# Design review: a minibinder against a histidine phosphatase family protein

The binder covered a surface made mostly of loops and short helical stretches, where arginines and histidines sat beside exposed leucine, tyrosine and proline side chains. That surface belonged to a histidine phosphatase family protein from a Gammaproteobacteria bacterium. All structures and outcomes here were model predictions, not experimental results.

Target sequence: MKHKLLWIIRHGHAANSLDIPDFERPLSEKGQEQALRVGRCIHSATGAPEFILTSSAPRATATAKLLARESYIVVEQQEHLYLATVDELLVAARAIPCDIRSAAVVGHNPGITRLANLLADQTKYQLPPLGAVCFCTTHPWEDIGLSPLRVLRFISPNEDTA

Starting binder, 66 residues: SRLERFFEAVLSFLIEEDSDDLSDFSGLLQRYKKNPTKKVAKQLFDFTAMIREQYGQAFIDFIASQ

Here is the predicted structure of the unmutated complex.
């Protein structure tokens, strides 16, 4: 039976630009550093994502692209993932192609934290910028969210300096 | 409005704590001020609940002092 990995990731720290729409706020220099640091941790772990689903907001897409690093990791942007609810995130996760064995979802609080907590069903996460939780399951993508998933790893730029 | 004043108090707390959540909360609050929908209000309440859980009594005391 083949395992699937699902990474739930909050985008990195974003600039506090009051003179532009929230959607357009870019990933900050701090956020870029966070993404590079967490990306190193993810790629050293078994099961780095081969497919990254992301909100189309620039701060999220920039996070996803920095995490991808490898040219053959597919980054797919979806506009409806901007400030998505848990239900919207679940719909997107369930649509991940069946041949993908390790995937990531890059999104926004509060929805992305709520999703991580729903999938864990016991651990109450407070995802910081670039906080990431890796889940393991033997279920098909279409069943994500019907039962709790096994938590394999939590990575944070503040806690994963090694 | 009363809701806006409450969320402004939450923002003030994040500023005082130099929180990594400041920019995202500020952006969401600006979105709410421009177009106060139920969806955005719920997101602000959910975000506030996470902040309260993270900071505990310090958050509660700060909000009470506002």

At the start, the binder's second helix placed D21 and D24 against target R10, while its third ran past target L83, N109 and P110. Each mutant was compared with the parent sequence, meaning the best design up to that point.

## F47Q

The model estimated that F47Q greatly diminished binding. In the binder's third helix, F47 had rested against target N109; glutamine met P110 instead. The pose shifted, breaking binder S23's hydrogen bond to the target A14 backbone and binder D24's salt bridge to target R25. A polar amide may have suited this site poorly.

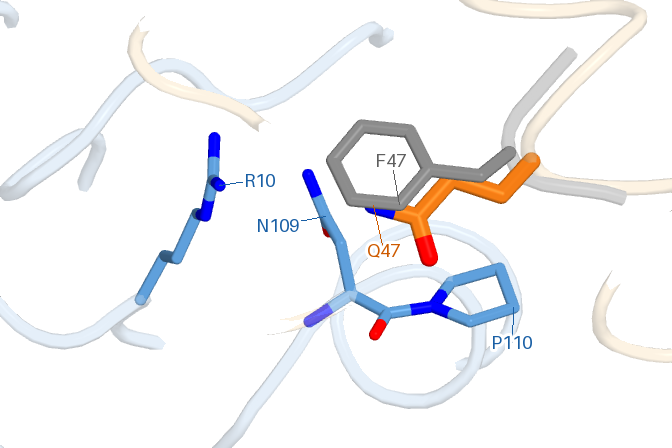
F47Q near target R10, N109 and P110, with the old side chain gray, the new one orange and target residues blue. Dashes in these pictures mark polar contacts in a single prediction; the text goes by what most predictions agree on, which may be fewer bonds.

## S26V/L28P

Set against the parent sequence, S26V/L28P was predicted to be a far weaker binder. In the second helix, S26 had grazed target N16 and L18, and L28 had grazed target D22 and L83. The mutant could not be placed reliably. Proline tends to break helices, a plausible cause, although neither edit was tested alone.

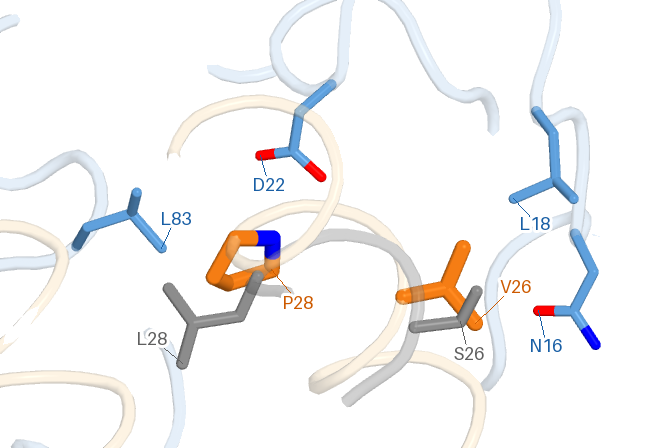
S26V/L28P with target N16, L18, D22 and L83.

## N35K/F47L

Introduced into the binder, N35K/F47L improved the predicted affinity. Loop position 35 made no lasting target contact as either residue. Leucine at 47 kept the contact with target N109 and added P110, suggesting a good fit for a smaller hydrophobic side chain, though the edits were not separated.

The pose shifted: binder I15 met target L18, while binder D18 and L22 engaged target N16. The S23 and D24 bonds lost with F47Q disappeared here too, so their loss alone probably did not explain that result. Both edits were carried forward.

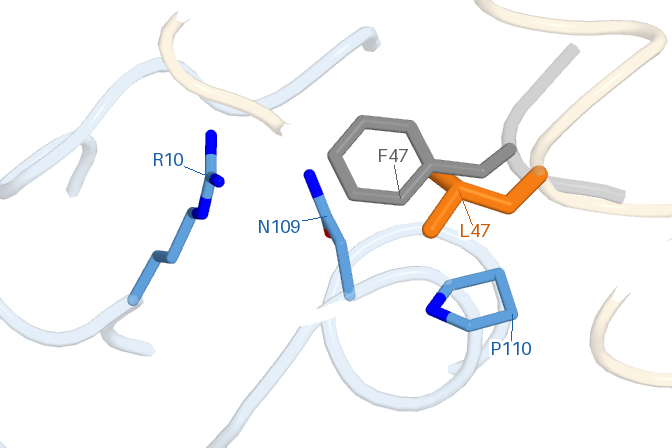
F47L with target R10, N109 and P110.

## L28F/Q43E

Added to the parent sequence, L28F/Q43E produced a predicted loss in binding. Phenylalanine extended position 28's contact from target L83 to P110. In the third helix, Q43 had hydrogen-bonded to the target L83 backbone and touched T85; glutamate instead paired with target R114.

Binder Q30 gained contact with target D22, but binder R31 lost its bond to the L83 backbone, and binder K39 left target T85 and E88. The new contacts apparently did not repay those losses.

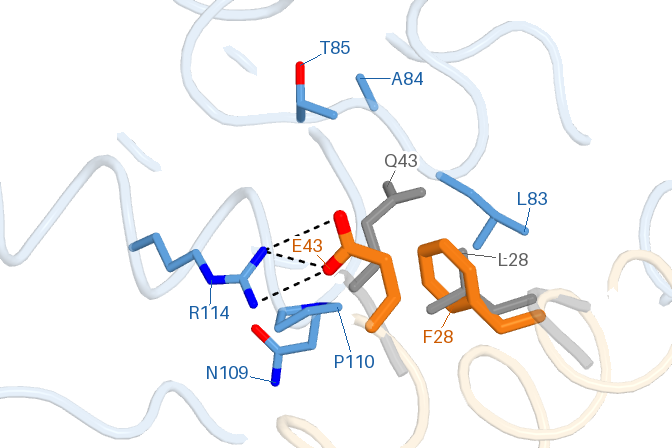
L28F/Q43E with target L83, T85, P110 and R114.

## S26T/M50R

Given S26T/M50R, the mutant was expected to fall far short of the parent sequence. S26 had by then been hydrogen-bonding to target D22 and R25. M50, in the third helix, had lain against target P110, T113 and Q126, with a backbone hydrogen bond to Q126. No dependable pose emerged. Either a branched residue at 26 or a charge at 50 could have disturbed the fit.

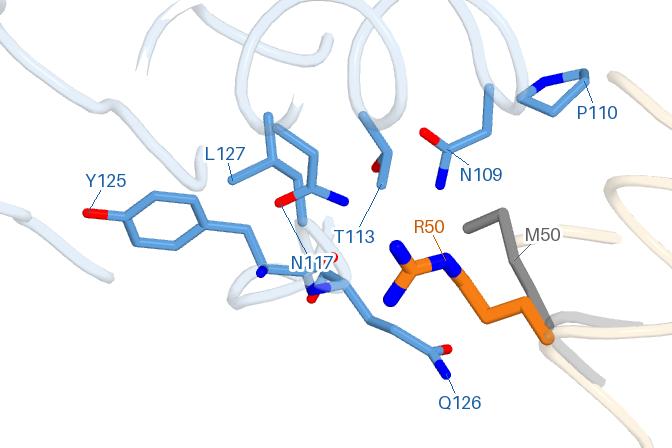
M50R overlaid on the parent's pose, with target P110, T113 and Q126.

## G27A/M50L

The model estimated that G27A/M50L sharply reduced binding. G27, in the second helix, had skimmed target D22, Y82 and L83; alanine pressed against D22. Leucine kept methionine's packing partners but lacked the backbone bond to target Q126. Binder I15, D18 and L22 also lost their contacts. An added methyl at 27 may have displaced the binder, though M50L could also have been responsible.

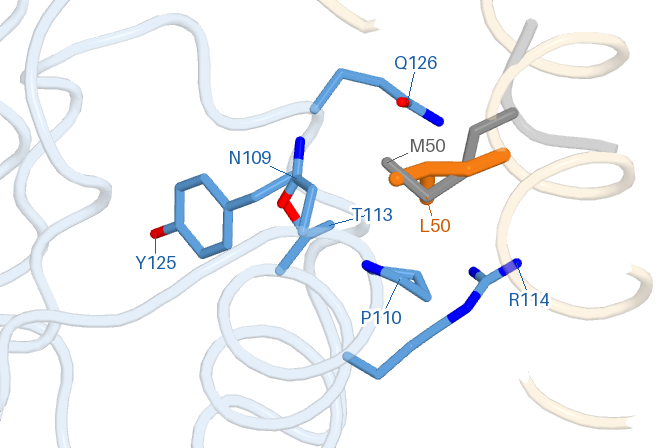
M50L with target P110, T113 and Q126.

## E53K

The E53K mutant was predicted to be a much weaker binder than the parent sequence. E53, in the third helix, had only brushed target Q126, yet the charge reversal left the binder without a reliable placement. That slight contact did not explain the result.

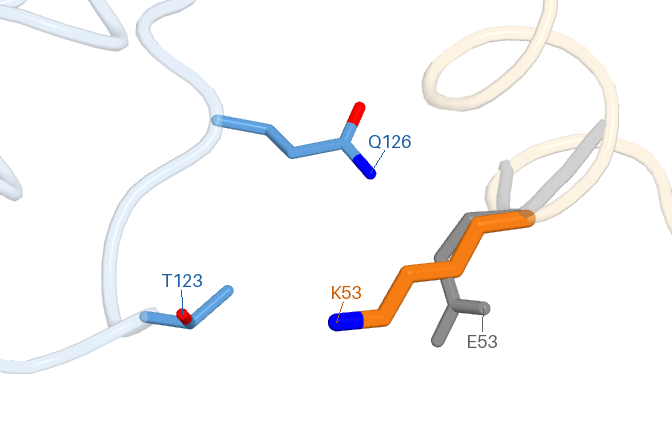
E53K overlaid on the parent's pose, with target T123 and Q126.

## G27V/D46S

With G27V/D46S, predicted affinity was severely compromised. Binder D46, in the third helix, had touched target P110 and formed a salt bridge with R114, which serine could not reproduce. Valine added bulk where glycine had passed close to the target. Crowding at 27 would fit both substitutions tried there, but neither was isolated, and this mutant gave no trustworthy pose.

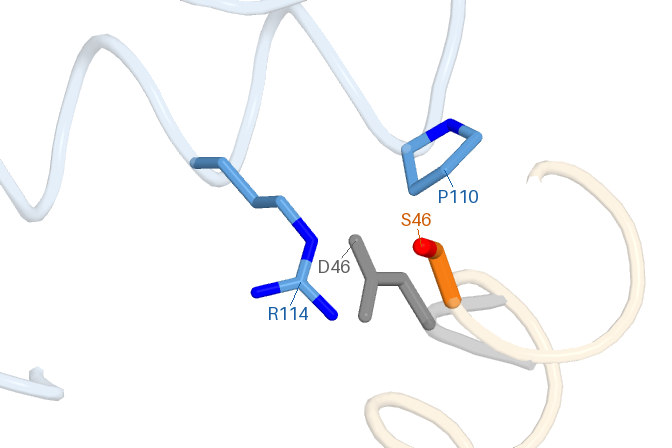
D46S with target P110 and R114.

## I15K/D46A

Introduced into the parent sequence, I15K/D46A produced a large predicted loss in binding. Lysine replaced the first helix's hydrophobic contact with target L18, while alanine removed the charge facing target R114. The model found no convincing arrangement, and this mutant alone could not apportion the loss.

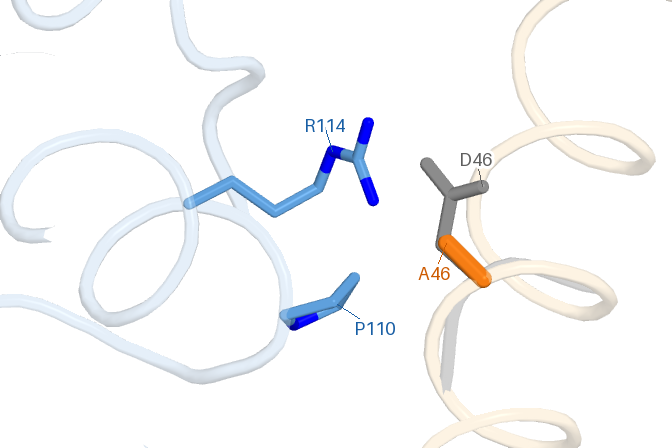
D46A overlaid on the parent's pose, with target P110 and R114.

## K39Q

Given K39Q, the mutant was expected to roughly equal the parent sequence. Glutamine kept this third-helix position against target T85 but gave up the salt bridge to E88. Binder M50's backbone bond to target Q126 also disappeared, so neither interaction seemed essential. K39 was retained.

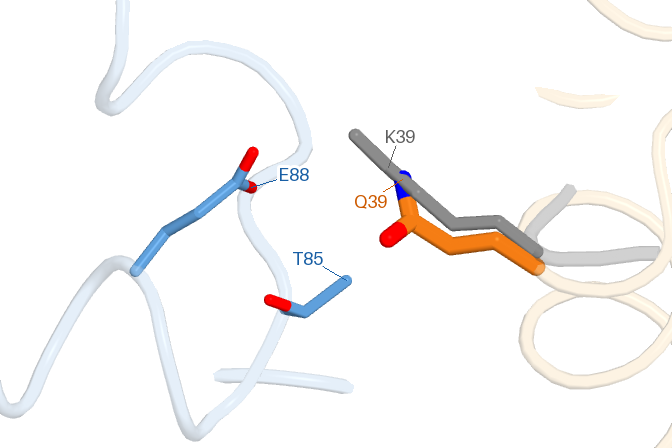
K39Q with target T85 and E88.

## R31W

The model estimated that R31W boosted binding. In the second helix, arginine had touched target L83 and hydrogen-bonded to the backbones of Y82 and L83. Tryptophan traded those bonds for packing against both residues. Its broad ring probably suited this aromatic and aliphatic patch better than a flexible, charged side chain. The edit joined the parent sequence.

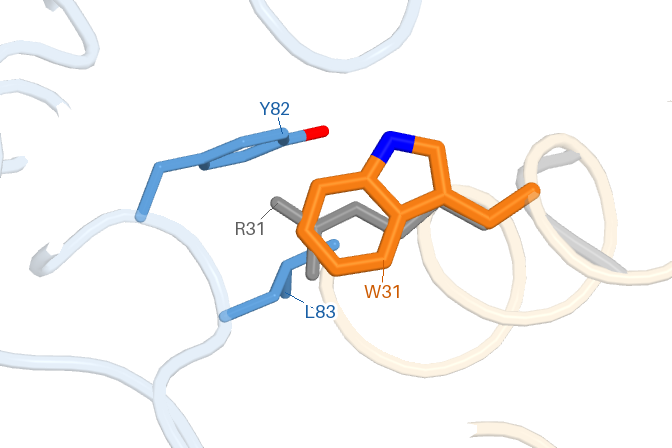
R31W with target Y82 and L83.

## D46A

Set against the new parent sequence, D46A was predicted to be an approximately equivalent binder. Alanine still touched target P110 and R114. The salt bridge vanished, but so did a close approach between positively charged binder K42 and target R114, perhaps in compensation. This pointed toward I15K as the larger liability in I15K/D46A, although the parent had since changed. D46 stayed.

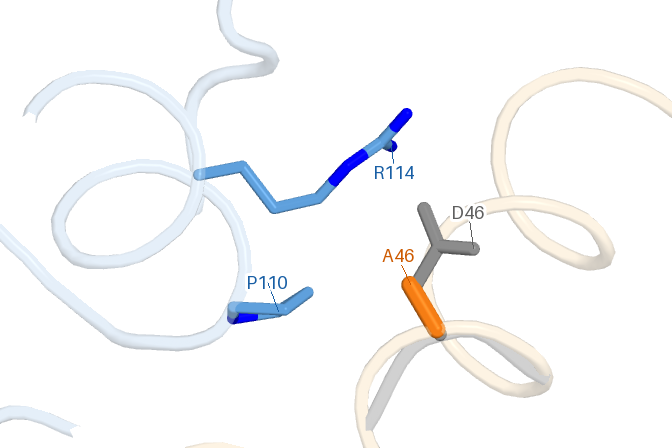
D46A with target P110 and R114.

## Q54Y

With Q54Y, predicted affinity was essentially conserved. Both residues only skirted target Q126 from the third helix, so the ring apparently found little to cover. Binder D21 lost its hydrogen bond to target N109 without evident cost. The edit was not kept.

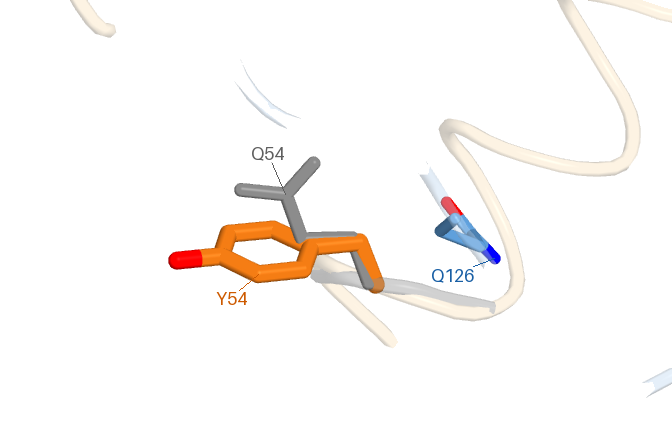
Q54Y with target Q126.

## D18N

Introduced into the parent sequence, D18N produced no clear change in predicted binding. Asparagine preserved this binder loop's hydrogen bond to target N16, suggesting that the bond did not need a charge. The parent kept D18.

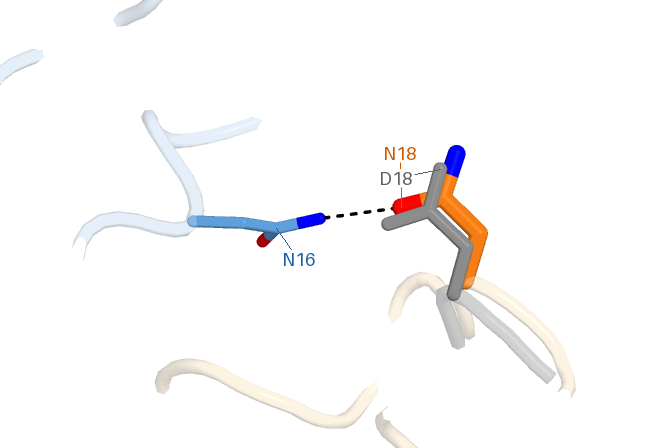
D18N with target N16.

## L47K

Given L47K, the mutant was expected to bind far less well than the parent sequence. Leucine had nestled against target N109 and P110; lysine yielded no credible pose. Together with F47Q, this suggested that the site favored hydrophobic side chains over polar or charged ones.

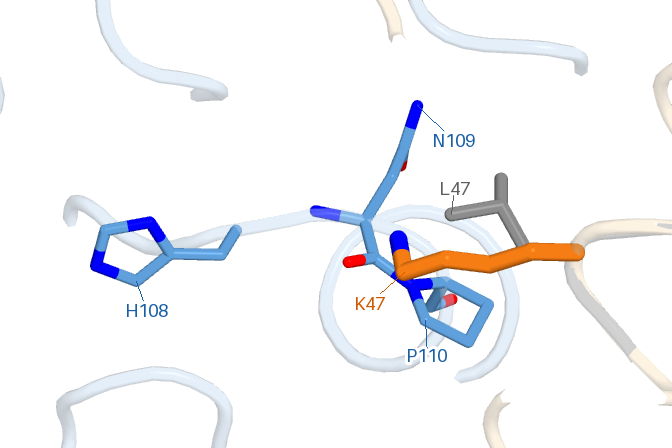
L47K overlaid on the parent's pose, with target H108, N109 and P110.

## D24W

The model estimated that D24W greatly weakened binding. From the second helix, D24 had formed salt bridges with target R10 and R59, hydrogen-bonded to H11, H108 and the N109 backbone, and touched L83. The mutant could not be docked with confidence. Bulky, neutral tryptophan presumably could neither fit this basic pocket nor satisfy its charges.

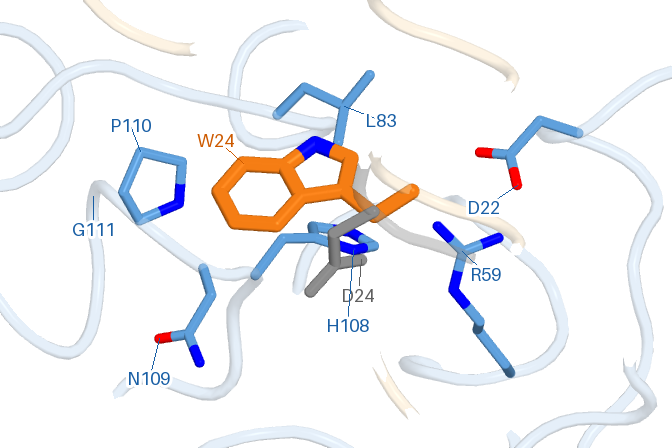
D24W overlaid on the parent's pose, with target R59, L83, H108 and N109.

## The final design

The best design carried R31W/N35K/F47L. It was predicted to bind far better than the starting binder, with a confidently modelled interface.

Final sequence: SRLERFFEAVLSFLIEEDSDDLSDFSGLLQWYKKKPTKKVAKQLFDLTAMIREQYGQAFIDFIASQ

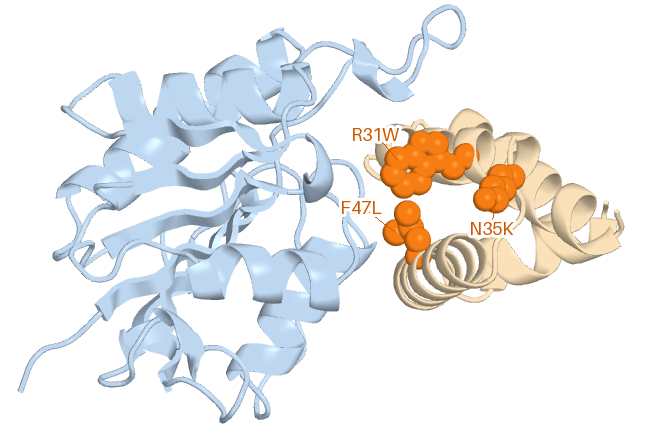
The final complex, with the target pale blue, the binder pale orange and side chains differing from the start as orange spheres.

## What this target wanted from a binder

The predictions favored a small acidic residue at binder position 24, reaching target R10, H11, R59 and H108, with binder D21 also engaging R10. Around that polar center they favored hydrophobic packing: tryptophan at 31 against target Y82 and L83, and leucine at 47 against target N109 and P110.

Evidence from paired edits less firmly supported keeping binder I15 against target L18, S26 beside target D22 and R25, Q43 at the target L83 backbone, M50 against target P110 and T113, and glycine at 27. Binder positions 18, 39, 46 and 54 tolerated the single substitutions tried, without predicted gain.

The predictions argued against tryptophan at 24, polar or charged residues at 47, lysine at 53 and, more tentatively, proline in the second helix or added bulk at 27.